Side-chain substitutions in a minibinder for a GCN5-related N-acetyltransferase

The target is a GCN5-related N-acetyltransferase from Sulfobacillus acidophilus, possibly a single domain of it: MTAAPVTIRPAVIRDWPAVSELWRALDEWHASFRPDLFPMSDVVEPRSVYRSALEDPDAWIGVAEQTGTIVGSVEIMIHELGWPGTRWRQQWALLVRLYVRPEVRGQGIGRRLFEAARNWASDRGVRQMLWLVWNQEASRFYRGLGAETMGEVQHLRWD

The starting binder has 65 residues and three helices: MATSRQTTEQIQLHIAAKEIIKEMKEDGVDLDSPEAKKIIRDMIEKIRNVSDDEETFNKIFDLVF

The predicted pose of the binder on its target:
Amino acid sequence: MTAAPVTIRPAVIRDWPAVSELWRALDEWHASFRPDLFPMSDVVEPRSVYRSALEDPDAWIGVAEQTGTIVGSVEIMIHELGWPGTRWRQQWALLVRLYVRPEVRGQGIGRRLFEAARNWASDRGVRQMLWLVWNQEASRFYRGLGAETMGEVQHLRWD
Amino acid sequence: MATSRQTTEQIQLHIAAKEIIKEMKEDGVDLDSPEAKKIIRDMIEKIRNVSDDEETFNKIFDLVF
């Protein structure tokens, strides 16, 4: 049997329980690579934070739904940096979260979520997007989408 | 404490700021001039104000710059 069809759509408030689970799983991924930056916490991100993101005109959350189940989600936001009225004023799209449940990976769902987020930013006139990559598997995924490495962030810790 | 999303956002904002500063330098801006210093300071303060967690801001500033 082929995989059930997947719908990519804007998130709504009723999606919060499923999206919260996905964000918790993503937090676990981040903590596995950089627990010094991404410590796990018992505190669950409040629903009010999710609602604020849904209401923010400079933020967007999308979900992937398969047979009534949310199987992936993406969050992007726009920030303006630099000096107003100069050529160094820049808008950046920041892809802050992208997660697909392991059970449904390899079906192009991550690509579709990524493209939906990029299209959202593009519709607002933003032509550059930044995100972080923490391992080779993720790097390979984004390079397959046409991404190029802009820089590296390195860390040294000692006692 | 900052959430995972807030930490990610801070790293991304600091990296974007560093890129803007690099472009200013490539365009011949004297980064030691008072005008350039004000632009850079105002940009960094905007990034600080995106998060209320000073410890996270300082850690990431040191990591990126």

The site centres on target strands bearing L81, W92, L94, L130 and L132, flanked by target loops bearing L37, F38, W83 and W88. The binder's first helix makes most of the contacts. All structures and effects on binding here are computed, not measured. Each variant is compared with the parent, the best design so far, and its substitutions are carried forward only if it becomes the new parent.

1. Problem: Would E23D+M24K be preferred over the parent for engaging the target? Solution: No, the parent is predicted to bind far better. In the parent's first helix, E23 hydrogen-bonds to target Q90 and M24 rests on target W88. Aspartate may fall short of its partner, and lysine may suit the ring less well than methionine. The variant cannot be placed reliably on the target, so both ideas remain guesses.

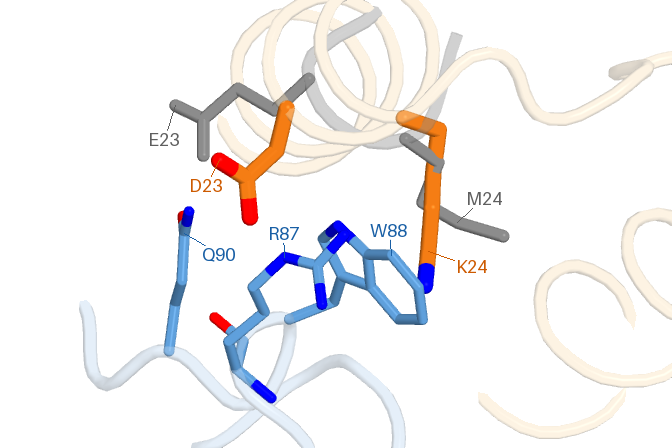
E23D+M24K overlaid on the parent's pose, with old side chains gray, new ones orange, and target R87, W88 and Q90 blue. Dashes in these pictures mark polar contacts in a single prediction; some don't hold up in repeat predictions, and the text doesn't count them.

2. Problem: K59F and the parent bind about equally: true or false? Solution: False; the variant is predicted to bind worse. In the binder's third helix, K59 touches target L37 and hydrogen-bonds to the backbone of target D36. Phenylalanine keeps the nonpolar contact but cannot form that bond, which probably explains the loss.

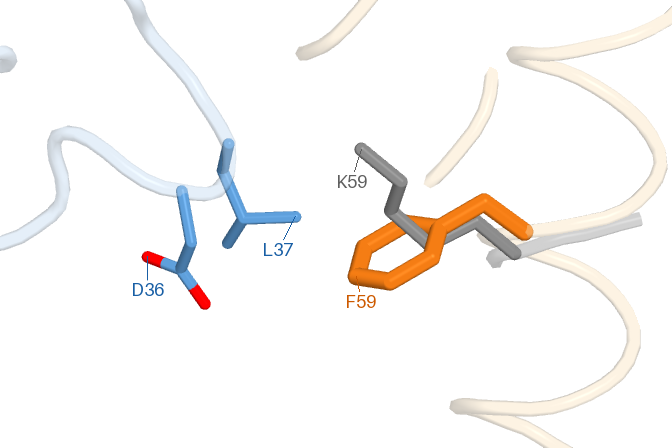
K59F beside target D36 and L37.

3. Problem: Can I order Q12L without worrying about losing binding? Solution: Yes, binding is predicted to improve. This first-helix position gives up a hydrogen bond to the backbone of target L95, keeps target L94, L130 and L132, and adds target W131. Such hydrophobic surroundings likely suit leucine better than an amide, which is costly to remove from water. This variant becomes the parent.

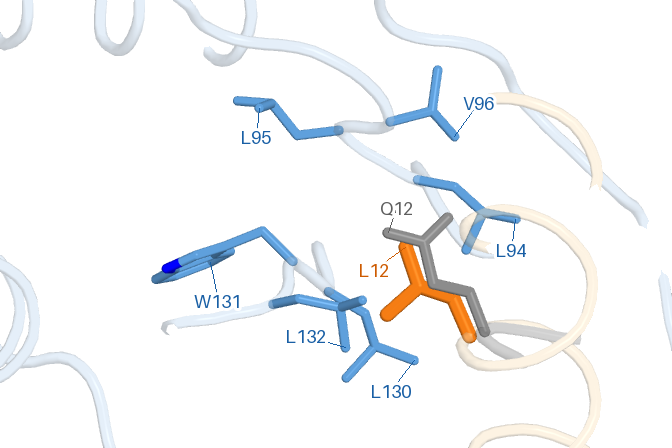
Q12L among target L94, L95, L130, W131 and L132.

4. Problem: Is I11M+D27L going to bind the target worse? Solution: Yes, far worse by prediction. In the binder's first helix, M11 trades target F38 for target L37 and W134. Binder L27 still touches target R87 and W88, but loses aspartate's salt bridge to the former and hydrogen bond to the latter. Those polar losses are a plausible cause, though neither substitution is tested alone.

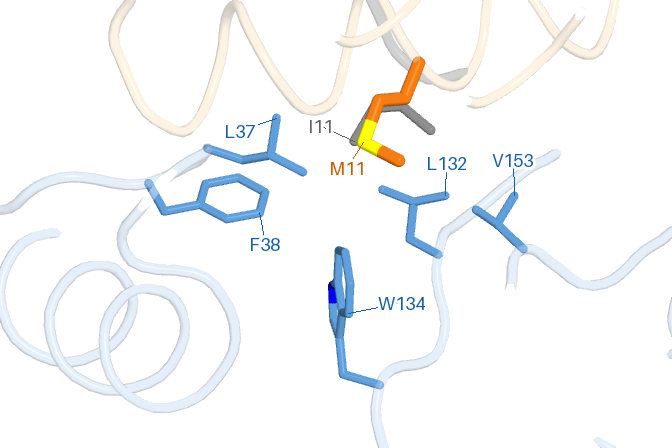
I11M with target L37, F38, L132 and W134.

5. Problem: Would I39A be preferred over the parent? Solution: No; neither is predicted to bind better. Alanine in the binder's second helix still meets target W83, and binder A36 now touches that ring too, so the larger side chain appears dispensable.

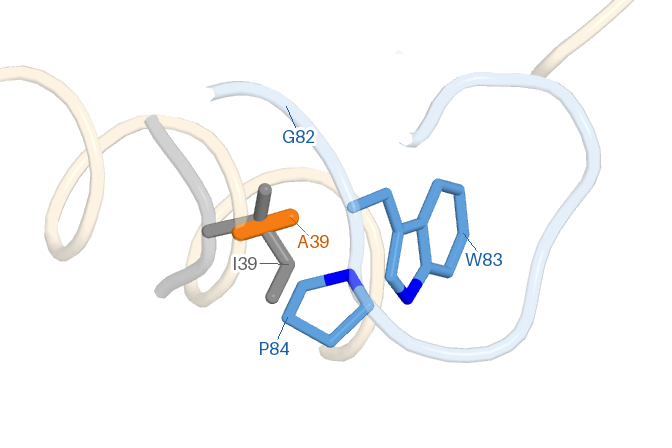
I39A near target G82, W83 and P84.

6. Problem: R5K+A17G+E19S+E23H and the parent bind about equally: true or false? Solution: False; predicted binding is far worse. In the parent's first helix, R5 lies against target V96 and R97, E23 bonds to target Q90, and A17 and E19 only graze the target. Glycine and serine may destabilize the helix, but with no dependable model of this complex the cause stays open.

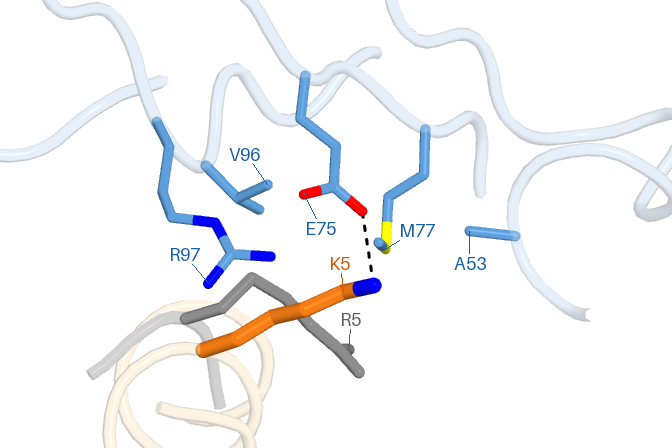
R5K with target E75, M77, V96 and R97.

7. Problem: Can I order I15T+E19I without losing binding? Solution: Yes, binding is expected to improve. In the binder's first helix, position 15 shifts from target M150 to target L130 and V153, while I19 settles against target W92, which glutamate hardly reaches. Binder E23 also gains a salt bridge to target R157. Covering the tryptophan with a nonpolar side chain plausibly helps, but the credit belongs to the pair. This variant becomes the parent.

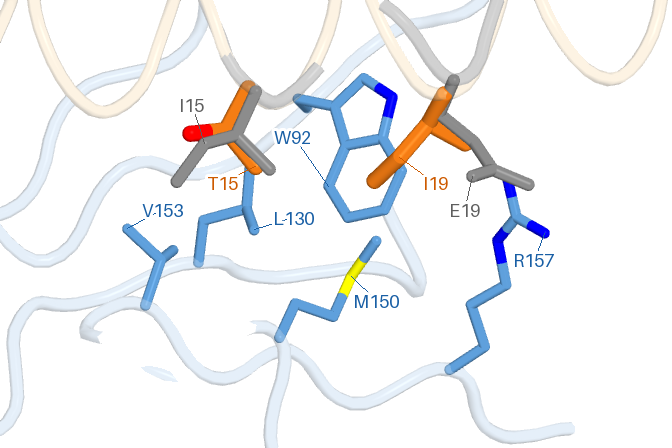
I15T+E19I with target W92, L130, M150, V153 and R157.

8. Problem: Is A16L+A36V going to bind worse? Solution: Yes, predicted binding is worse. Binder L16 reaches target L81 as well as W92, and binder V36 presses on target W83. However, binder I11, L12 and I19 lose target F38, V153 and W92, respectively. The added bulk at either position may nudge the first helix out of place.

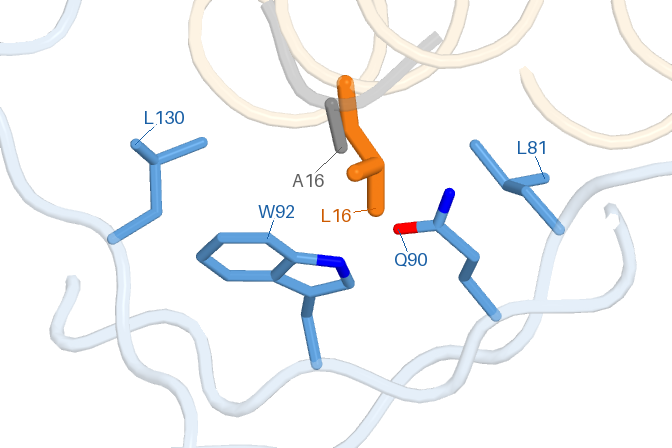
A16L among target L81, Q90, W92 and L130.

9. Problem: Would L63E be preferred over the parent? Solution: No; their modelled binding is about equal. In the binder's third helix, leucine only brushes target R34 and L37. Glutamate forms a salt bridge with that arginine but also sits near the negative target D36, so attraction and repulsion may cancel.

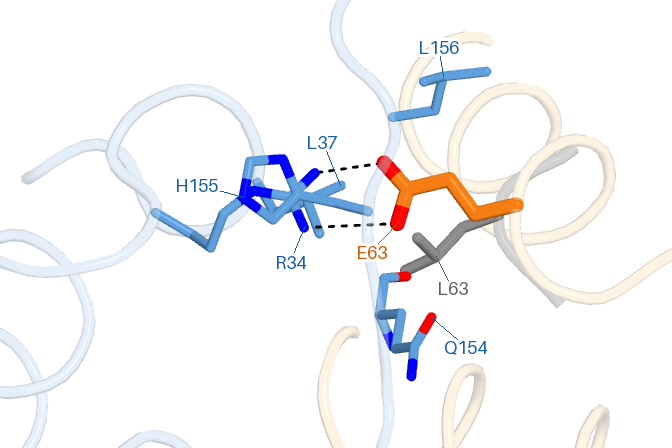
L63E near target R34 and L37.

10. Problem: M1P+E35K+I39A+K46Y and the parent bind about equally: true or false? Solution: False; the variant is predicted to bind better. In the binder's second helix, Y46 stays against target L81 and hydrogen-bonds to target H79, replacing lysine's bond to the backbone of target E80. Binder positions 35 and 39 remain on target W83, and binder P1 makes no lasting contact. Tyrosine's ring and hydroxyl may suit this partly polar patch, but its contribution is not isolated. All four substitutions enter the new parent.

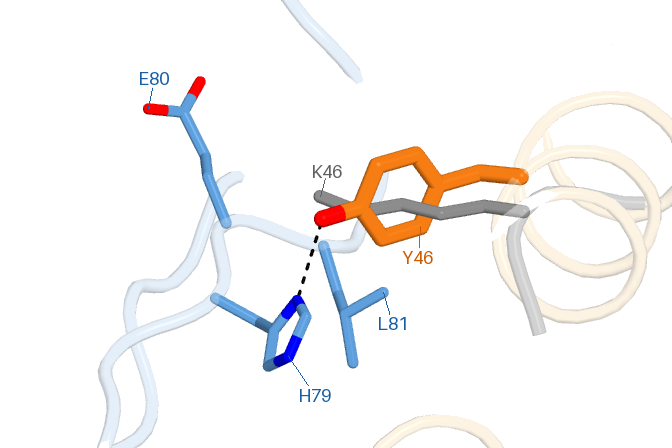
K46Y beside target H79, E80 and L81.

11. Problem: Can I order I20T without worrying about binding? Solution: Yes, predicted binding holds steady. Binder I20 lies against target L81, G82 and Q90, whereas threonine only skims the surface. New contacts may compensate: binder I11 and L63 reach target M150, and binder I19 reaches target H155.

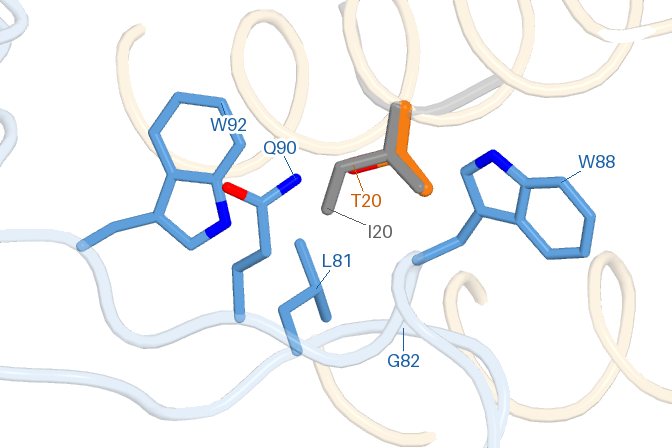
I20T with target L81, G82, W88, Q90 and W92.

12. Problem: Is T7I+N49S going to bind worse? Solution: No, it is predicted to bind about equally. Either side chain at binder position 7 meets target F38, and position 49, in the binder's second helix, has no stable target contact before or after. The interface changes little.

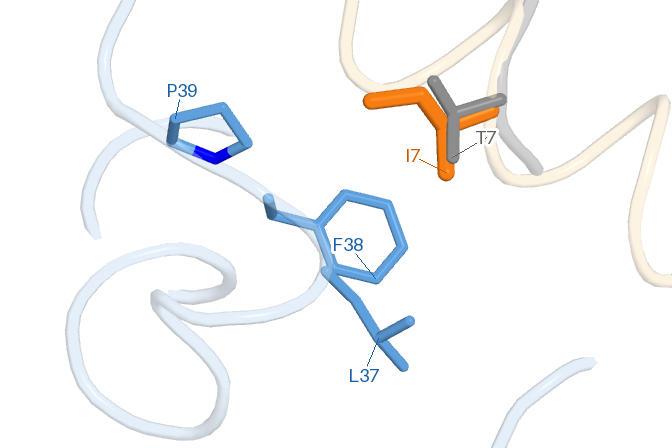
T7I near target L37, F38 and P39.

13. Problem: Would T7I alone be preferred over the parent? Solution: No; neither has a predicted advantage. Isoleucine again takes threonine's place against target F38. Extra hydrophobicity seems to buy nothing here, and comparison with variant 12 suggests that N49S is neutral too.

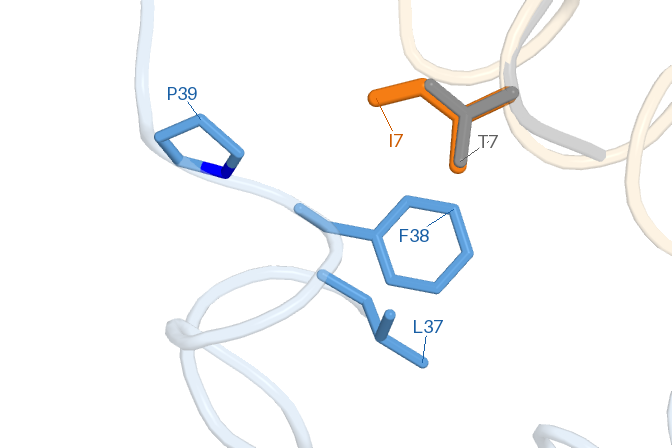
T7I beside target L37, F38 and P39.

14. Problem: S4T+E23H+Y46F+I60F and the parent bind about equally: true or false? Solution: False; computed binding is far worse. Binder T4 keeps a hydrogen bond to target D27 but loses the one to target H30. Binder H23 forfeits the bond to target Q90 and the salt bridge to target R157, and binder F46 lacks the hydroxyl that bonds to target H79. Together these losses probably outweigh the closer contact of binder F60 with target L37.

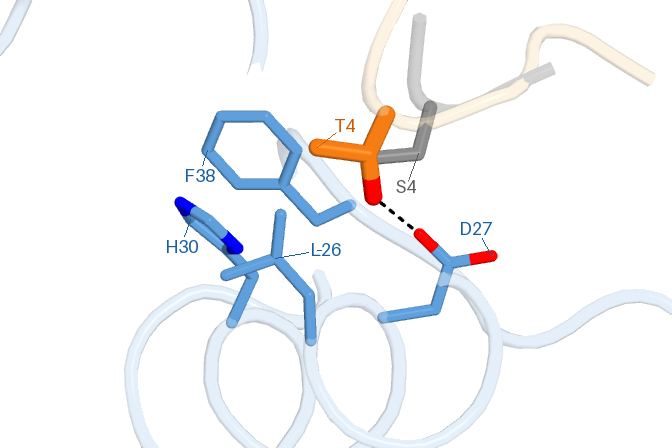
S4T with target D27, H30 and F38.

15. Problem: Can I order T3S+K25E without losing binding? Solution: Yes, binding is expected to hold steady. Neither position 3, in the binder's opening loop, nor position 25, in its first helix, touches the target consistently before or after, which likely explains why even a charge reversal is tolerated.

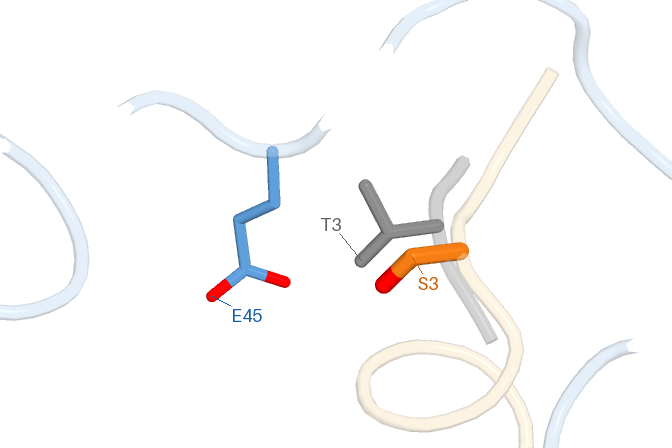
T3S shown with target E45.

16. Problem: Is E9D+I20V+K35R+I47L going to bind worse? Solution: Yes, it is predicted to bind far worse. Binder D9 keeps the hydrogen bond to target H79, and binder R35 stays on target W83. But binder positions 20 and 47 both leave target L81, as do the unchanged binder L13 and M43. The breakup of this hydrophobic cluster is a likely cause, though no single substitution can be blamed.

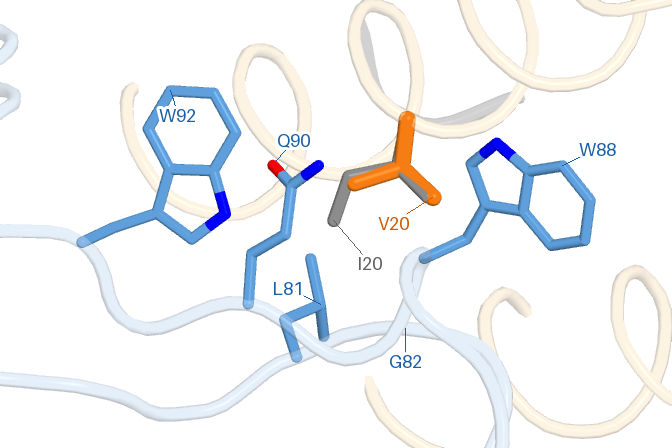
I20V with target L81, G82, W88, Q90 and W92.

17. Problem: Would L13F+I19L+I20V+Y46L be preferred over the parent? Solution: No, the parent's predicted binding is far better. The parent's L13, I20 and Y46 all touch target L81, while its I19 covers target W92 and M150. The replacements are all nonpolar, but differ in shape and remove the tyrosine hydroxyl. A spoiled fit is only an inference, since the variant's position on the target is uncertain.

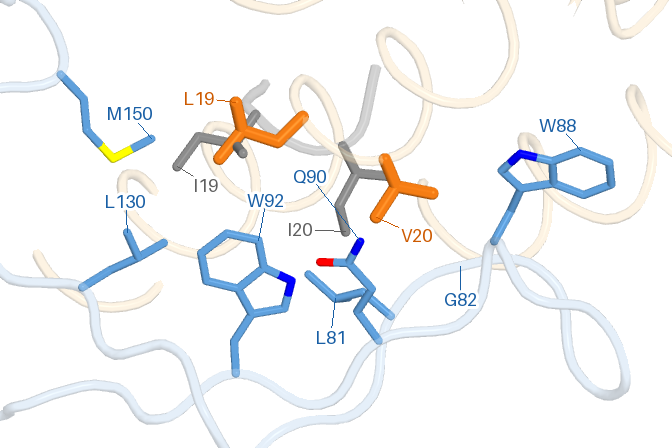
I19L+I20V with target L81, Q90, W92 and M150.

18. Problem: T7I+K35E+Y46K+N49S and the parent bind about equally: true or false? Solution: False; the variant is predicted to bind worse. Binder K46 bonds to the backbone of target E80 again, giving up target H79 and L81, while binder E35 stays on target W83. Since T7I+N49S is neutral in variant 12, the loss probably comes from K35E, Y46K or both, with the contacts pointing more toward Y46K.

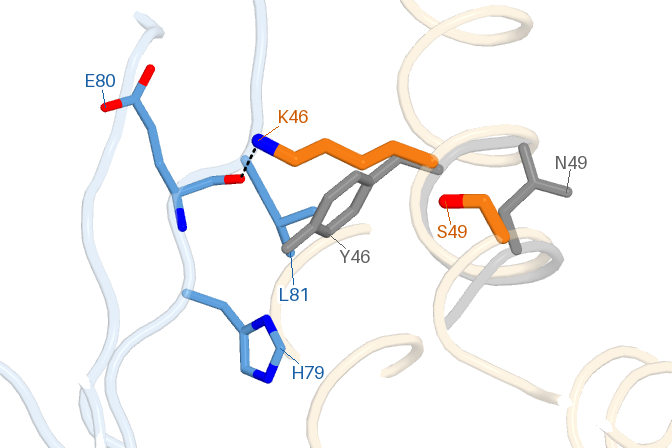
Y46K+N49S with target H79, E80 and L81.

19. Problem: Can I order R5E+A17V+D27F+M43N without losing binding? Solution: No, predicted binding drops sharply. In the parent, R5 meets target V96 and R97, A17 grazes target L81, D27 bonds to target R87 and W88, and M43 lies on target L81 and G82. Removing a salt bridge and putting an amide in a hydrophobic cluster could both hurt, but no trustworthy bound structure emerges to show this.

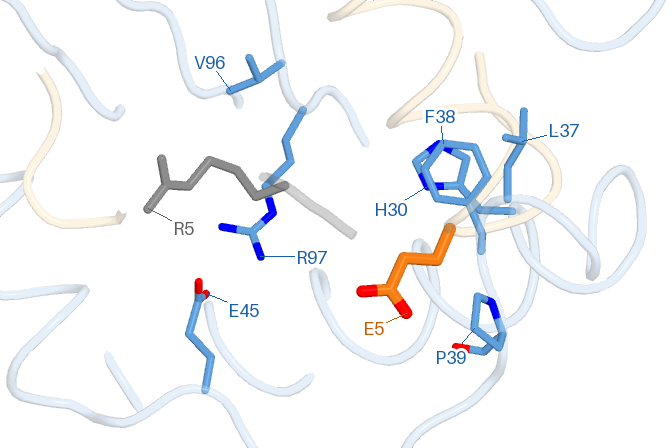
R5E overlaid on the parent's pose, with target E45, V96 and R97.

The best design overall is variant 10, which carries M1P+Q12L+I15T+E19I+E35K+I39A+K46Y. Its interface is modelled with confidence, and it is predicted to bind far better than the starting design: PATSRQTTEQILLHTAAKIIIKEMKEDGVDLDSPKAKKAIRDMIEYIRNVSDDEETFNKIFDLVF

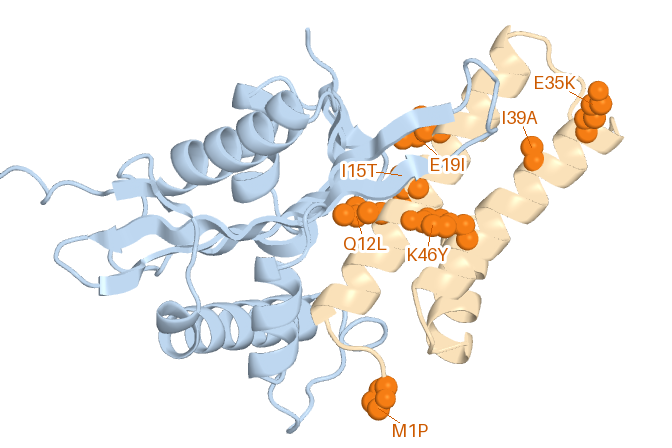
The final complex, with the target pale blue, the binder pale orange, and side chains that differ from the start as orange spheres.

What does this target want from a binder? The predictions favor a first helix that lays well-fitted nonpolar side chains on the target's strands. The clearest case is leucine at binder position 12, against target L94, L130, W131 and L132. Binder T15 and I19 are favored as a pair, near target V153 and W92. Binder L13, I20, M43, Y46 and I47 gather around target L81, with the tyrosine also bonding to target H79; the evidence for Y46 is shared with binder K35.

Around this core, the predictions favor polar side chains that reach their partners: binder S4 to target D27 and H30, binder E23 to target Q90 and R157, binder D27 to target R87 and W88, and binder K59 to the backbone of target D36. Of these, only K59 is tested alone. Binder positions 3, 7, 25, 39, 49 and 63 tolerate the substitutions tried, and position 20 accepts threonine. The predictions argue against trading those polar bonds for nonpolar contact, enlarging binder A16 and A36 together, and reshaping several side chains around target L81 at once.